# Side-chain edits to a minibinder for a Zobellella nucleotidyltransferase family protein

The starting design is a 67-residue minibinder that lays two helices against a nucleotidyltransferase family protein from Zobellella, possibly a single domain of it.

Target sequence: MIEWSLSERELVLSLLRRHLPPEIRVSVFGSRTKAGKSRPYSDLDLLLTGPDKIPRALLFQLEEAFEQSTLPYRVDIVDAHRISPSFLAAILEDGTELDWRATA

Starting design: DRRRREERERRAREARIFFFYREYKRRKREARRELDRRDDDEDAREIRNLLRAFFRDFQRAMDALAQ

Backbone model:
């Protein structure tokens, strides 16, 4: 599963809901999805998949929102429509989809 | 056996892909720190364009590795 605390999870979900339209899917990949591979300050890597390319301004605003938050580690955001097929395939091998939209 | 060798080769390619992804992230953080020192919207736009160029170069490198 994803290696984060409950409070970290809630903060991340709140920022996603504030900034993203509901049709965008979010997956976590990288060290936090692999048991024992993350450190307390390891990056949180997010793959965002919309129906088309996500506007760069929105991606930048979301990364800024994470940078200005109390989250103790950095969040890096990757748009599935803006990366190579080989990188996307590698992410999907490791990734875990995040149910971020509705609370109930 | 062939499946084990193929799996090891796939994992090696994935490891190289994620190595370059980590390198790209380091460059992005350095550029972002420079951006935070600036209080000029024009400089901020130029640094954001540089970040886009870094990402494009990273993707080209990954495509070359996947061949």
């Amino acid at each position: 599963m994803i290696e984060w605390s409950l409070s970290e999870r809630e903060l991340v979900l709140s920022l996603l809901r504030r900034h993203l339209p509901p049709e965008i899917r979010v997956s976590v990949f990288g060290s936090r999805t692999k048991a024992g591979k993350s450190r307390p300050y390891s990056d949180l890597d997010l793959l965002l998949t919309g129906p088309d390319k996500i506007p760069r301004a929105l991606l930048f605003q979301l990364e800024e929102a994470f940078e200005q938050s109390t989250l103790p580690y950095r969040v890096d955001i990757v748009d599935a429509h803006r990366i190579s097929p080989s990188f996307l395939a590698a992410i999907l091998e490791d990734g875990t989809e995040l149910d971020w939209r509705a609370t109930a | 056996d062939r499946r084990r060798r193929e799996e090891r080769e796939r994992r090696a390619r994935e490891a190289r892909i994620f190595f370059f992804y980590r390198e790209y992230k380091r460059r992005k953080r350095e550029a972002r720190r420079e951006l935070d020192r600036r209080d000029d919207d024009e400089d901020a736009r130029e640094i954001r364009n540089l970040l886009r160029a870094f990402f494009r170069d990273f993707q080209r490198a990954m495509d070359a590795l996947a061949q």

Binder residues I17, F18, Y21 and F58 cover a largely nonpolar patch that includes the target's F29, V78, F87, A90 and I91. Further along helix 1, the binder's K25, K28, R29 and R32 pair with an acidic patch formed by the target's D43, D45, E63 and D76. Helix 2 runs past the target's R56 and its loop from R82 to S84.

All structures and binding effects described here are computed, and none is measured in a laboratory. Each step edits the template, meaning the best design so far, and is compared with it.

## Helix 2 and the far end of helix 1

Once R to Y at position 52 and D to E at position 63 are made, the binder is predicted to grip the target more loosely than the template does. Binder R52 lies against the target's R56 despite their shared charge, and binder D63 skims target residues S84 to S86. The variant cannot be placed reliably, so neither edit can be singled out. Both are dropped.

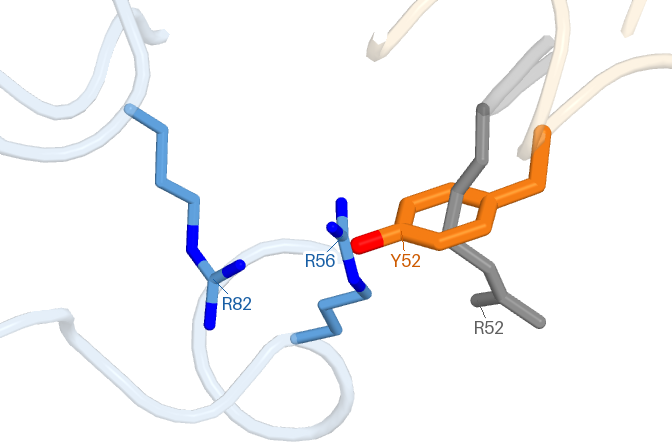
R to Y at position 52 near target R56 and R82, with the variant laid onto the template's pose, the old side chain gray, the new one orange and target residues blue. These views use one predicted model apiece and draw its polar contacts as dashes; the description keeps to bonds found in a majority of the models.

Through D to R at position 36 and Q to N at position 59, predicted affinity rises. Binder D36 has no lasting partner, whereas R36 forms salt bridges with the target's E64 and E67. The shorter N59 keeps the hydrogen bonds to the backbone of target R82 and S84, and binder R32 gains contact with target F60. The new charge pairing is a plausible cause, though not isolated. Both edits enter the template.

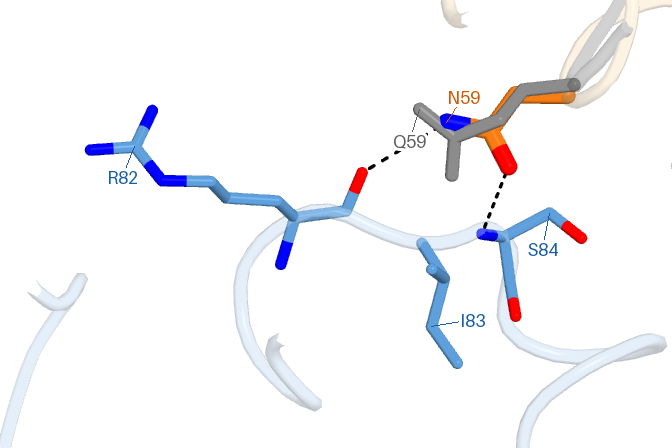
Q to N at position 59, with target R82, I83 and S84.

As a result of M to T at position 62 and D to E at position 63, predicted affinity increases greatly. Binder T62 retains the backbone hydrogen bond to target S86 and adds a hydrogen bond to target S84, while the longer binder E63 now rests against that same serine. A small hydroxyl side chain seems to suit this polar site. Both edits are kept, and the gain suggests that E at position 63 was not the sole problem in the first step.

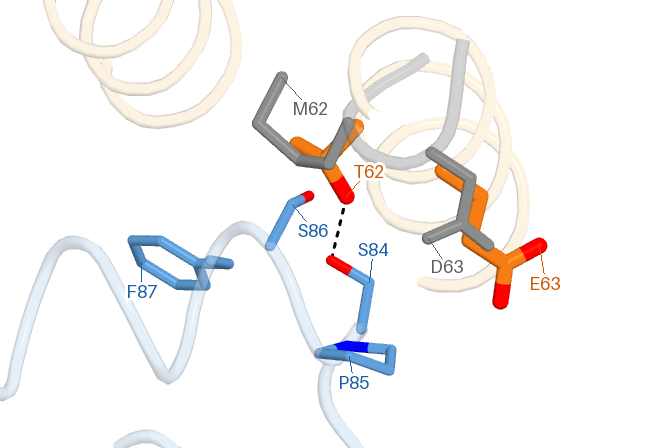
M to T at position 62 and D to E at position 63, with target S84, P85, S86 and F87.

## Contacts along both helices

With R to Y at position 29, L to F at position 35 and F to I at position 55, the binder is expected to bind far less readily. Binder Y29 still meets target R74, without the former charge repulsion. However, F35 loses the contact that L35 makes with target F60, and I55 only grazes target R82 and I83, where F55 sits closely. Lost packing may contribute, but the edits cannot be separated, and none is kept.

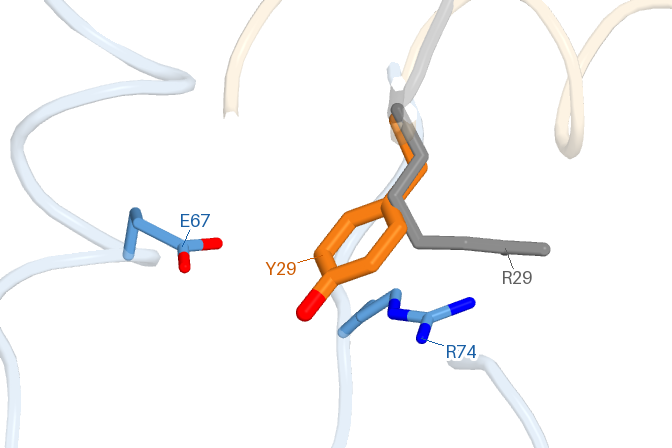
R to Y at position 29, with target E67 and R74.

The computed outcome of F to K at position 18, K to E at position 28 and R to G at position 29 is a strongly destabilized complex. No dependable arrangement emerges. The edits put a charge where binder F18 meets target F29, F87 and A90, reverse the charge that pairs with target E63 and D76, and replace the arginine beside target R74 with helix-weakening glycine. Any could be costly, and the template stands.

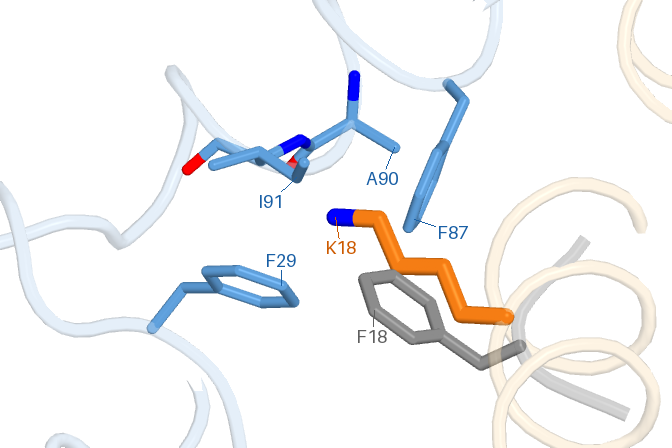
F to K at position 18, laid onto the template's pose, with target F29, F87, A90 and I91.

Against the target, E to H at position 14, K to Q at position 25 and N to V at position 59 make for a much worse predicted binder. Its placement is uncertain. Removing the acid near target E93 looks harmless, but binder Q25 cannot form salt bridges with target D43 and D45, and binder V59 has no amide to offer the backbone of target R82 and S84. The edits are discarded.

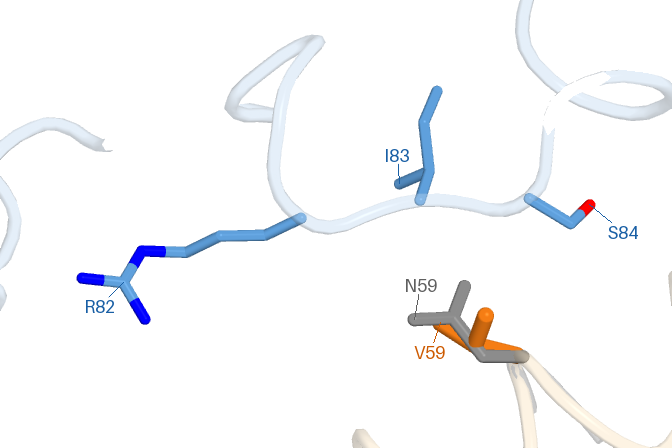
N to V at position 59, with target R82, I83 and S84.

## The acidic patch and the periphery

Once E to A at position 46 is made, the binder is predicted to grip about as tightly as the template does. Neither side chain at this helix 2 position engages the target consistently, which probably explains the indifference. The template keeps E46.

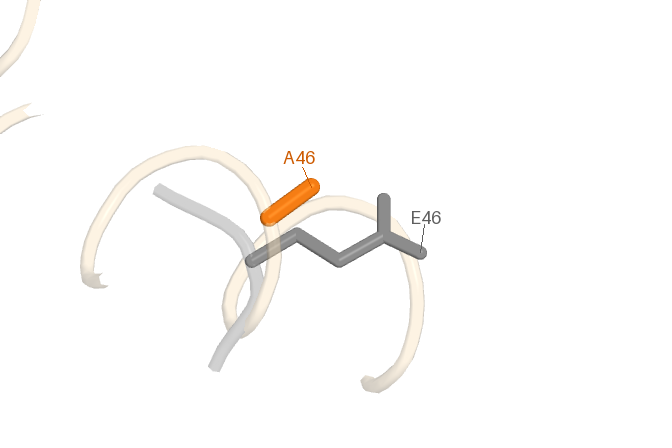
E to A at position 46, with no target residue near enough to be drawn.

Through K to A at position 28, R to L at position 36 and R to D at position 52, predicted affinity falls steeply. The variant finds no trustworthy binding position. Alanine and leucine cannot replace the salt bridges from binder K28 to target E63 and D76, or from binder R36 to target E64 and E67. An aspartate might complement target R56, but any benefit is hidden. All are rejected.

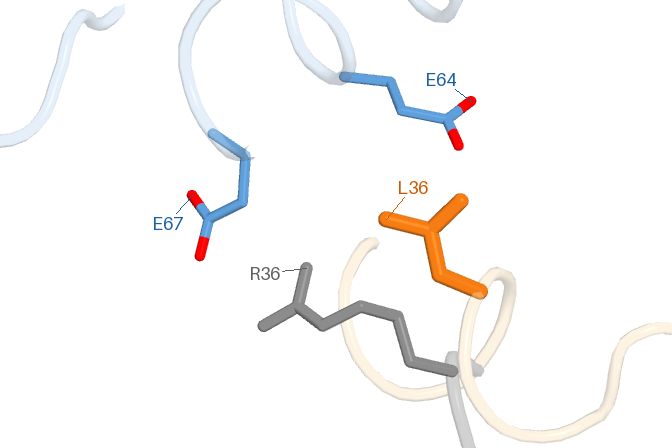
R to L at position 36, with target E64 and E67.

As a result of E to P at position 14, K to T at position 28 and R to E at position 36, predicted affinity decreases sharply. Binder T28 loses its hold on target E63 and D76. Binder E36 finds a salt bridge with target R74 but presses its charge against target E67, and binder R32 lets go of target E63. Proline, only brushing target A90 and E93, may also distort helix 1. The template is retained.

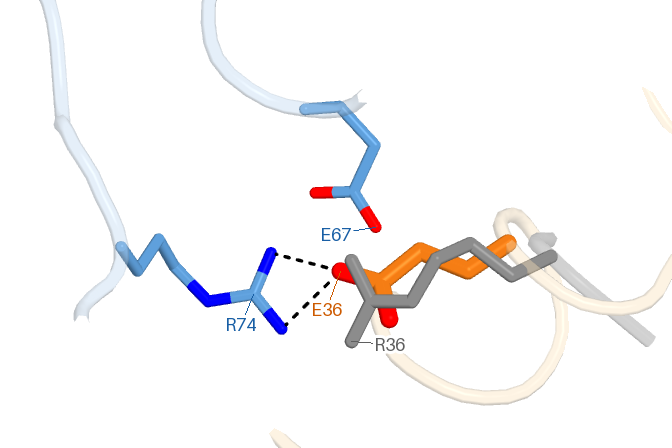
R to E at position 36, with the old binder laid onto the new pose, beside target E67 and R74.

With K to H at position 28, A to R at position 61 and A to P at position 66, the binder is expected to bind less readily. Histidine, shorter than lysine and mostly neutral, only grazes target E63 and forms no salt bridge with it or with target D76. Binder R61 and P66 stay clear of the target. Position 28 is thus the likeliest cause, and nothing is carried forward.

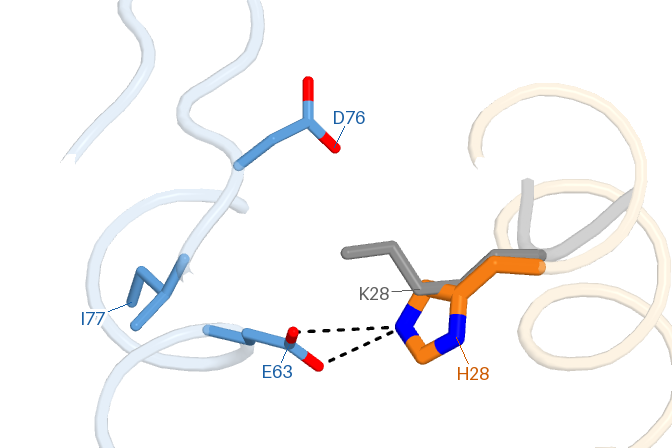
K to H at position 28, with target E63, D76 and I77.

The computed outcome of R to V at position 32 and F to Y at position 58 is a heavily destabilized complex, with no well-defined geometry. Binder R32 lies along target F60 while pairing with target E63 and E64, and valine has neither the reach nor the charge for this. Tyrosine also brings a hydroxyl to the binder's nonpolar contact with target F87. Neither edit is kept.

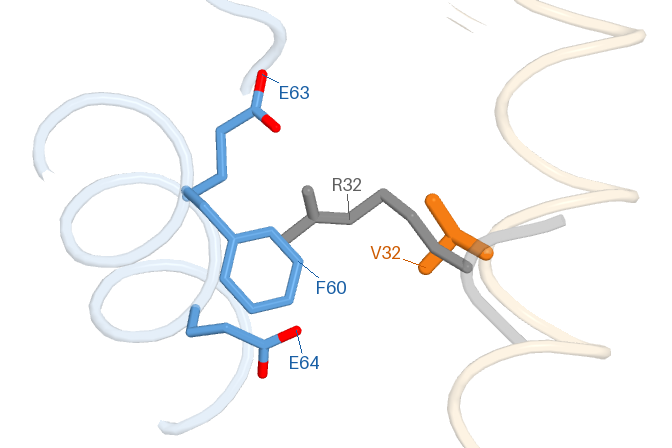
R to V at position 32, with target F60, E63 and E64.

Against the target, R to Y at position 29 and R to F at position 32 make for a far worse predicted binder. Binder Y29 keeps its contact with target R74 and gains hydrogen bonds to target D43 and D76, but binder F32 disengages from target F60, E63 and E64. That loss may outweigh the gain, although Y29 has now appeared in two losing steps and could itself be costly. Both arginines stay.

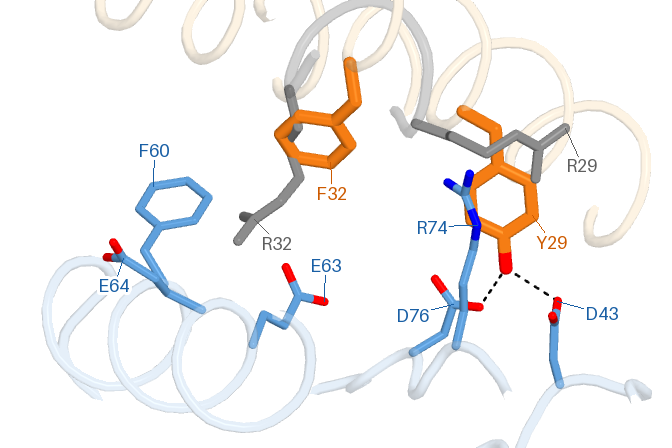
R to Y at position 29 and R to F at position 32, with target D43, F60, E63, E64, R74 and D76.

## The nonpolar patch and its surroundings

Once F to L at position 55 is made, the binder is predicted to grip more tightly than the template does. The gain belongs to this edit alone, yet the contacts do not explain it: leucine makes only glancing contact with target R82 and I83, less than phenylalanine does. The similarly light contact of binder I55 therefore need not have caused the earlier loss. L55 joins the template.

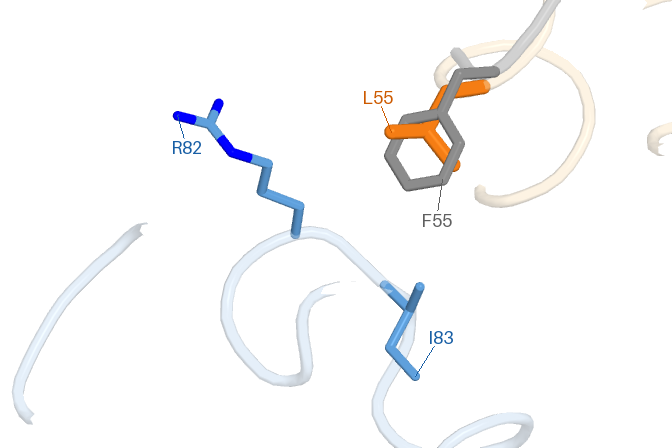
F to L at position 55, with target R82 and I83.

Through K to G at position 25 and L to V at position 51, predicted affinity drops markedly, and the binder's position becomes unclear. Glycine removes the side chain that bridges target D43 and D45 and lies against target D76. Binder L51 has no regular target partner, so position 25 is the stronger suspect, though both new residues may weaken their helices. Both are dropped.

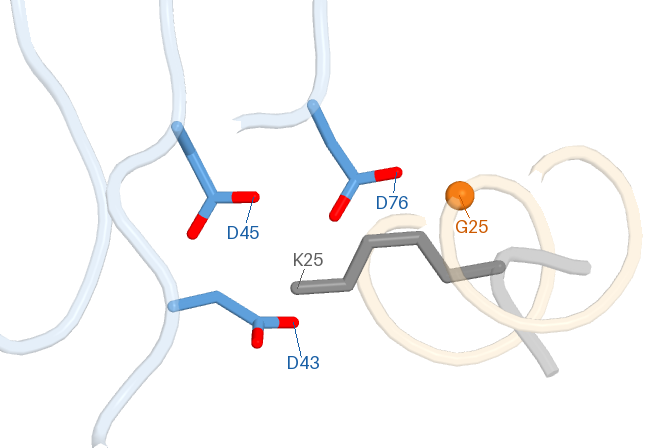
K to G at position 25, laid onto the template's pose, with target D43, D45 and D76.

As a result of E to I at position 14, I to H at position 17 and A to R at position 44, predicted affinity increases. Binder I14 replaces a repulsion from target E93 with packing against target A90 and E93. Binder H17 still covers target S86 and F87, and adds contact with target A90 and a hydrogen bond to the serine. Binder F18 and T62 also reach target I91 and F87, respectively, while binder R44 remains outside the interface. A closer fit around the nonpolar patch is a reasonable inference, and all three edits are kept.

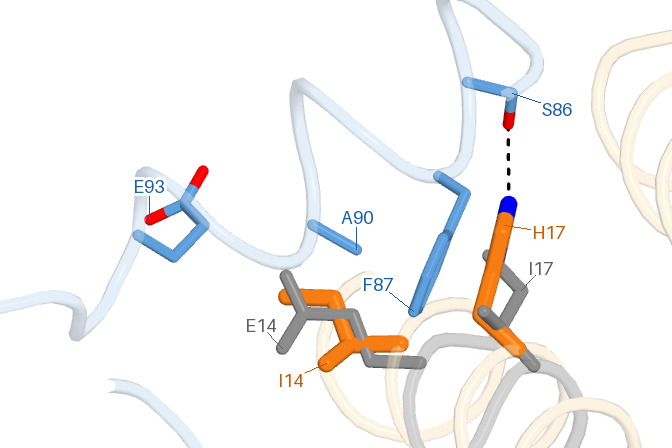
I to H at position 17 and E to I at position 14, with target S86, F87, A90 and E93.

With R to K at position 10, Y to M at position 21 and K to H at position 25, the binder is expected to bind much less readily. No credible complex results. Lysine could in principle preserve the salt bridge to target E93. Methionine, however, lacks the ring that covers target F29, V78 and F87 and the hydroxyl that bonds to target D45, and histidine is a weak partner for target D43 and D45. None is adopted.

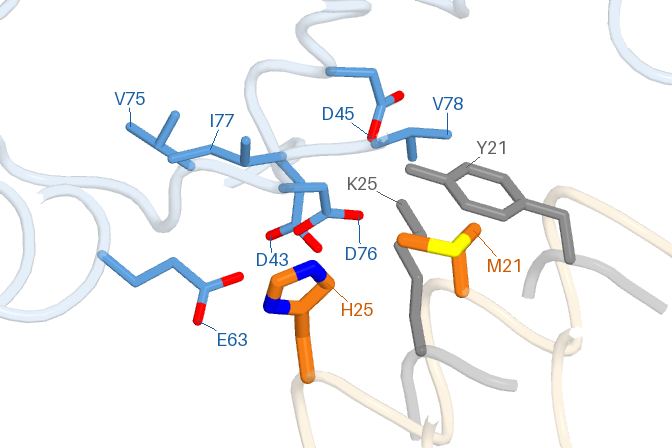
Y to M at position 21 and K to H at position 25, with target D43, D45, E63, V75, D76, I77 and V78.

The computed outcome of R to Q at position 52 and F to Y at position 58 is a greatly destabilized complex. Binder Q52 keeps contact with target R56 without the repulsion, and binder Y58 still meets target F87, although binder T62 loses that residue. These small shifts hardly explain so large a loss. Burying the tyrosine hydroxyl might be costly, which would fit both steps containing Y58. The template is unchanged.

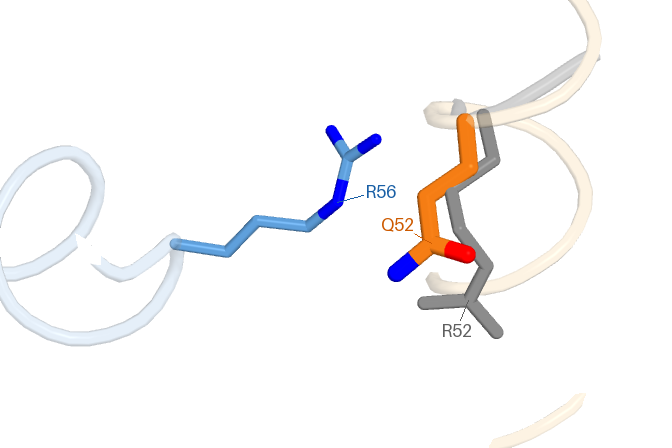
R to Q at position 52, with target R56.

Against the target, R to K at position 36 and F to R at position 58 make for a much worse predicted binder. Its orientation is unresolved. Lysine preserves the charge facing target E64 and E67, whereas arginine substitutes a charged group for the ring against target F87, which seems the more disruptive edit. Neither is kept.

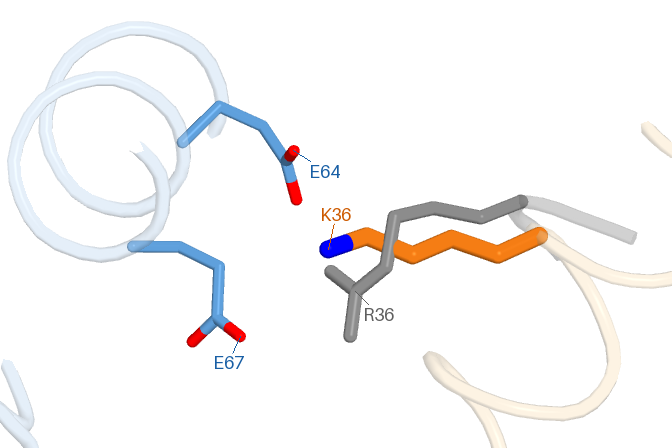
R to K at position 36, laid onto the template's pose, with target E64 and E67.

## The interface as a whole

The best design carries I14, H17, R36, R44, L55, N59, T62 and E63. It is predicted to bind far better than the starting design, and its interface is modelled with confidence.

Final design: DRRRREERERRARIARHFFFYREYKRRKREARRELRRRDDDEDRREIRNLLRAFLRDFNRATEALAQ

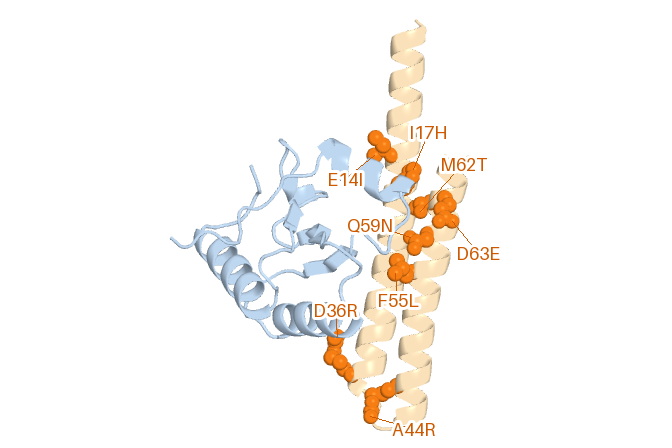
The whole final complex, with the target pale blue, the binder pale orange and side chains that differ from the start as orange spheres.

Most edits come in groups, so individual preferences are largely inferred. The predictions favor an aromatic core of binder F18, Y21 and F58 over the target's F29, V78, F87, A90 and I91, with the Y21 hydroxyl reaching target D45. At its rim, they favor a nonpolar residue at binder position 14 and a hydrogen-bonding ring at 17.

Across the acidic patch, they favor long, positive side chains: binder K25 for target D43 and D45, K28 for target E63, R29 for target D43 and D76, R32 for target E63 and E64, and R36 for target E64. Around target R82 to S84, they favor compact polar residues at binder positions 59 and 62, alongside glutamate at 63 and leucine at 55.

The predictions weigh against removing or reversing those positive charges, adding charge or extra polarity to the aromatic core, and placing glycine or proline within helix 1. Nor do they support removing every apparent repulsion, since each variant that replaces binder R29 or R52, beside target R74 and R56, is predicted to bind less well.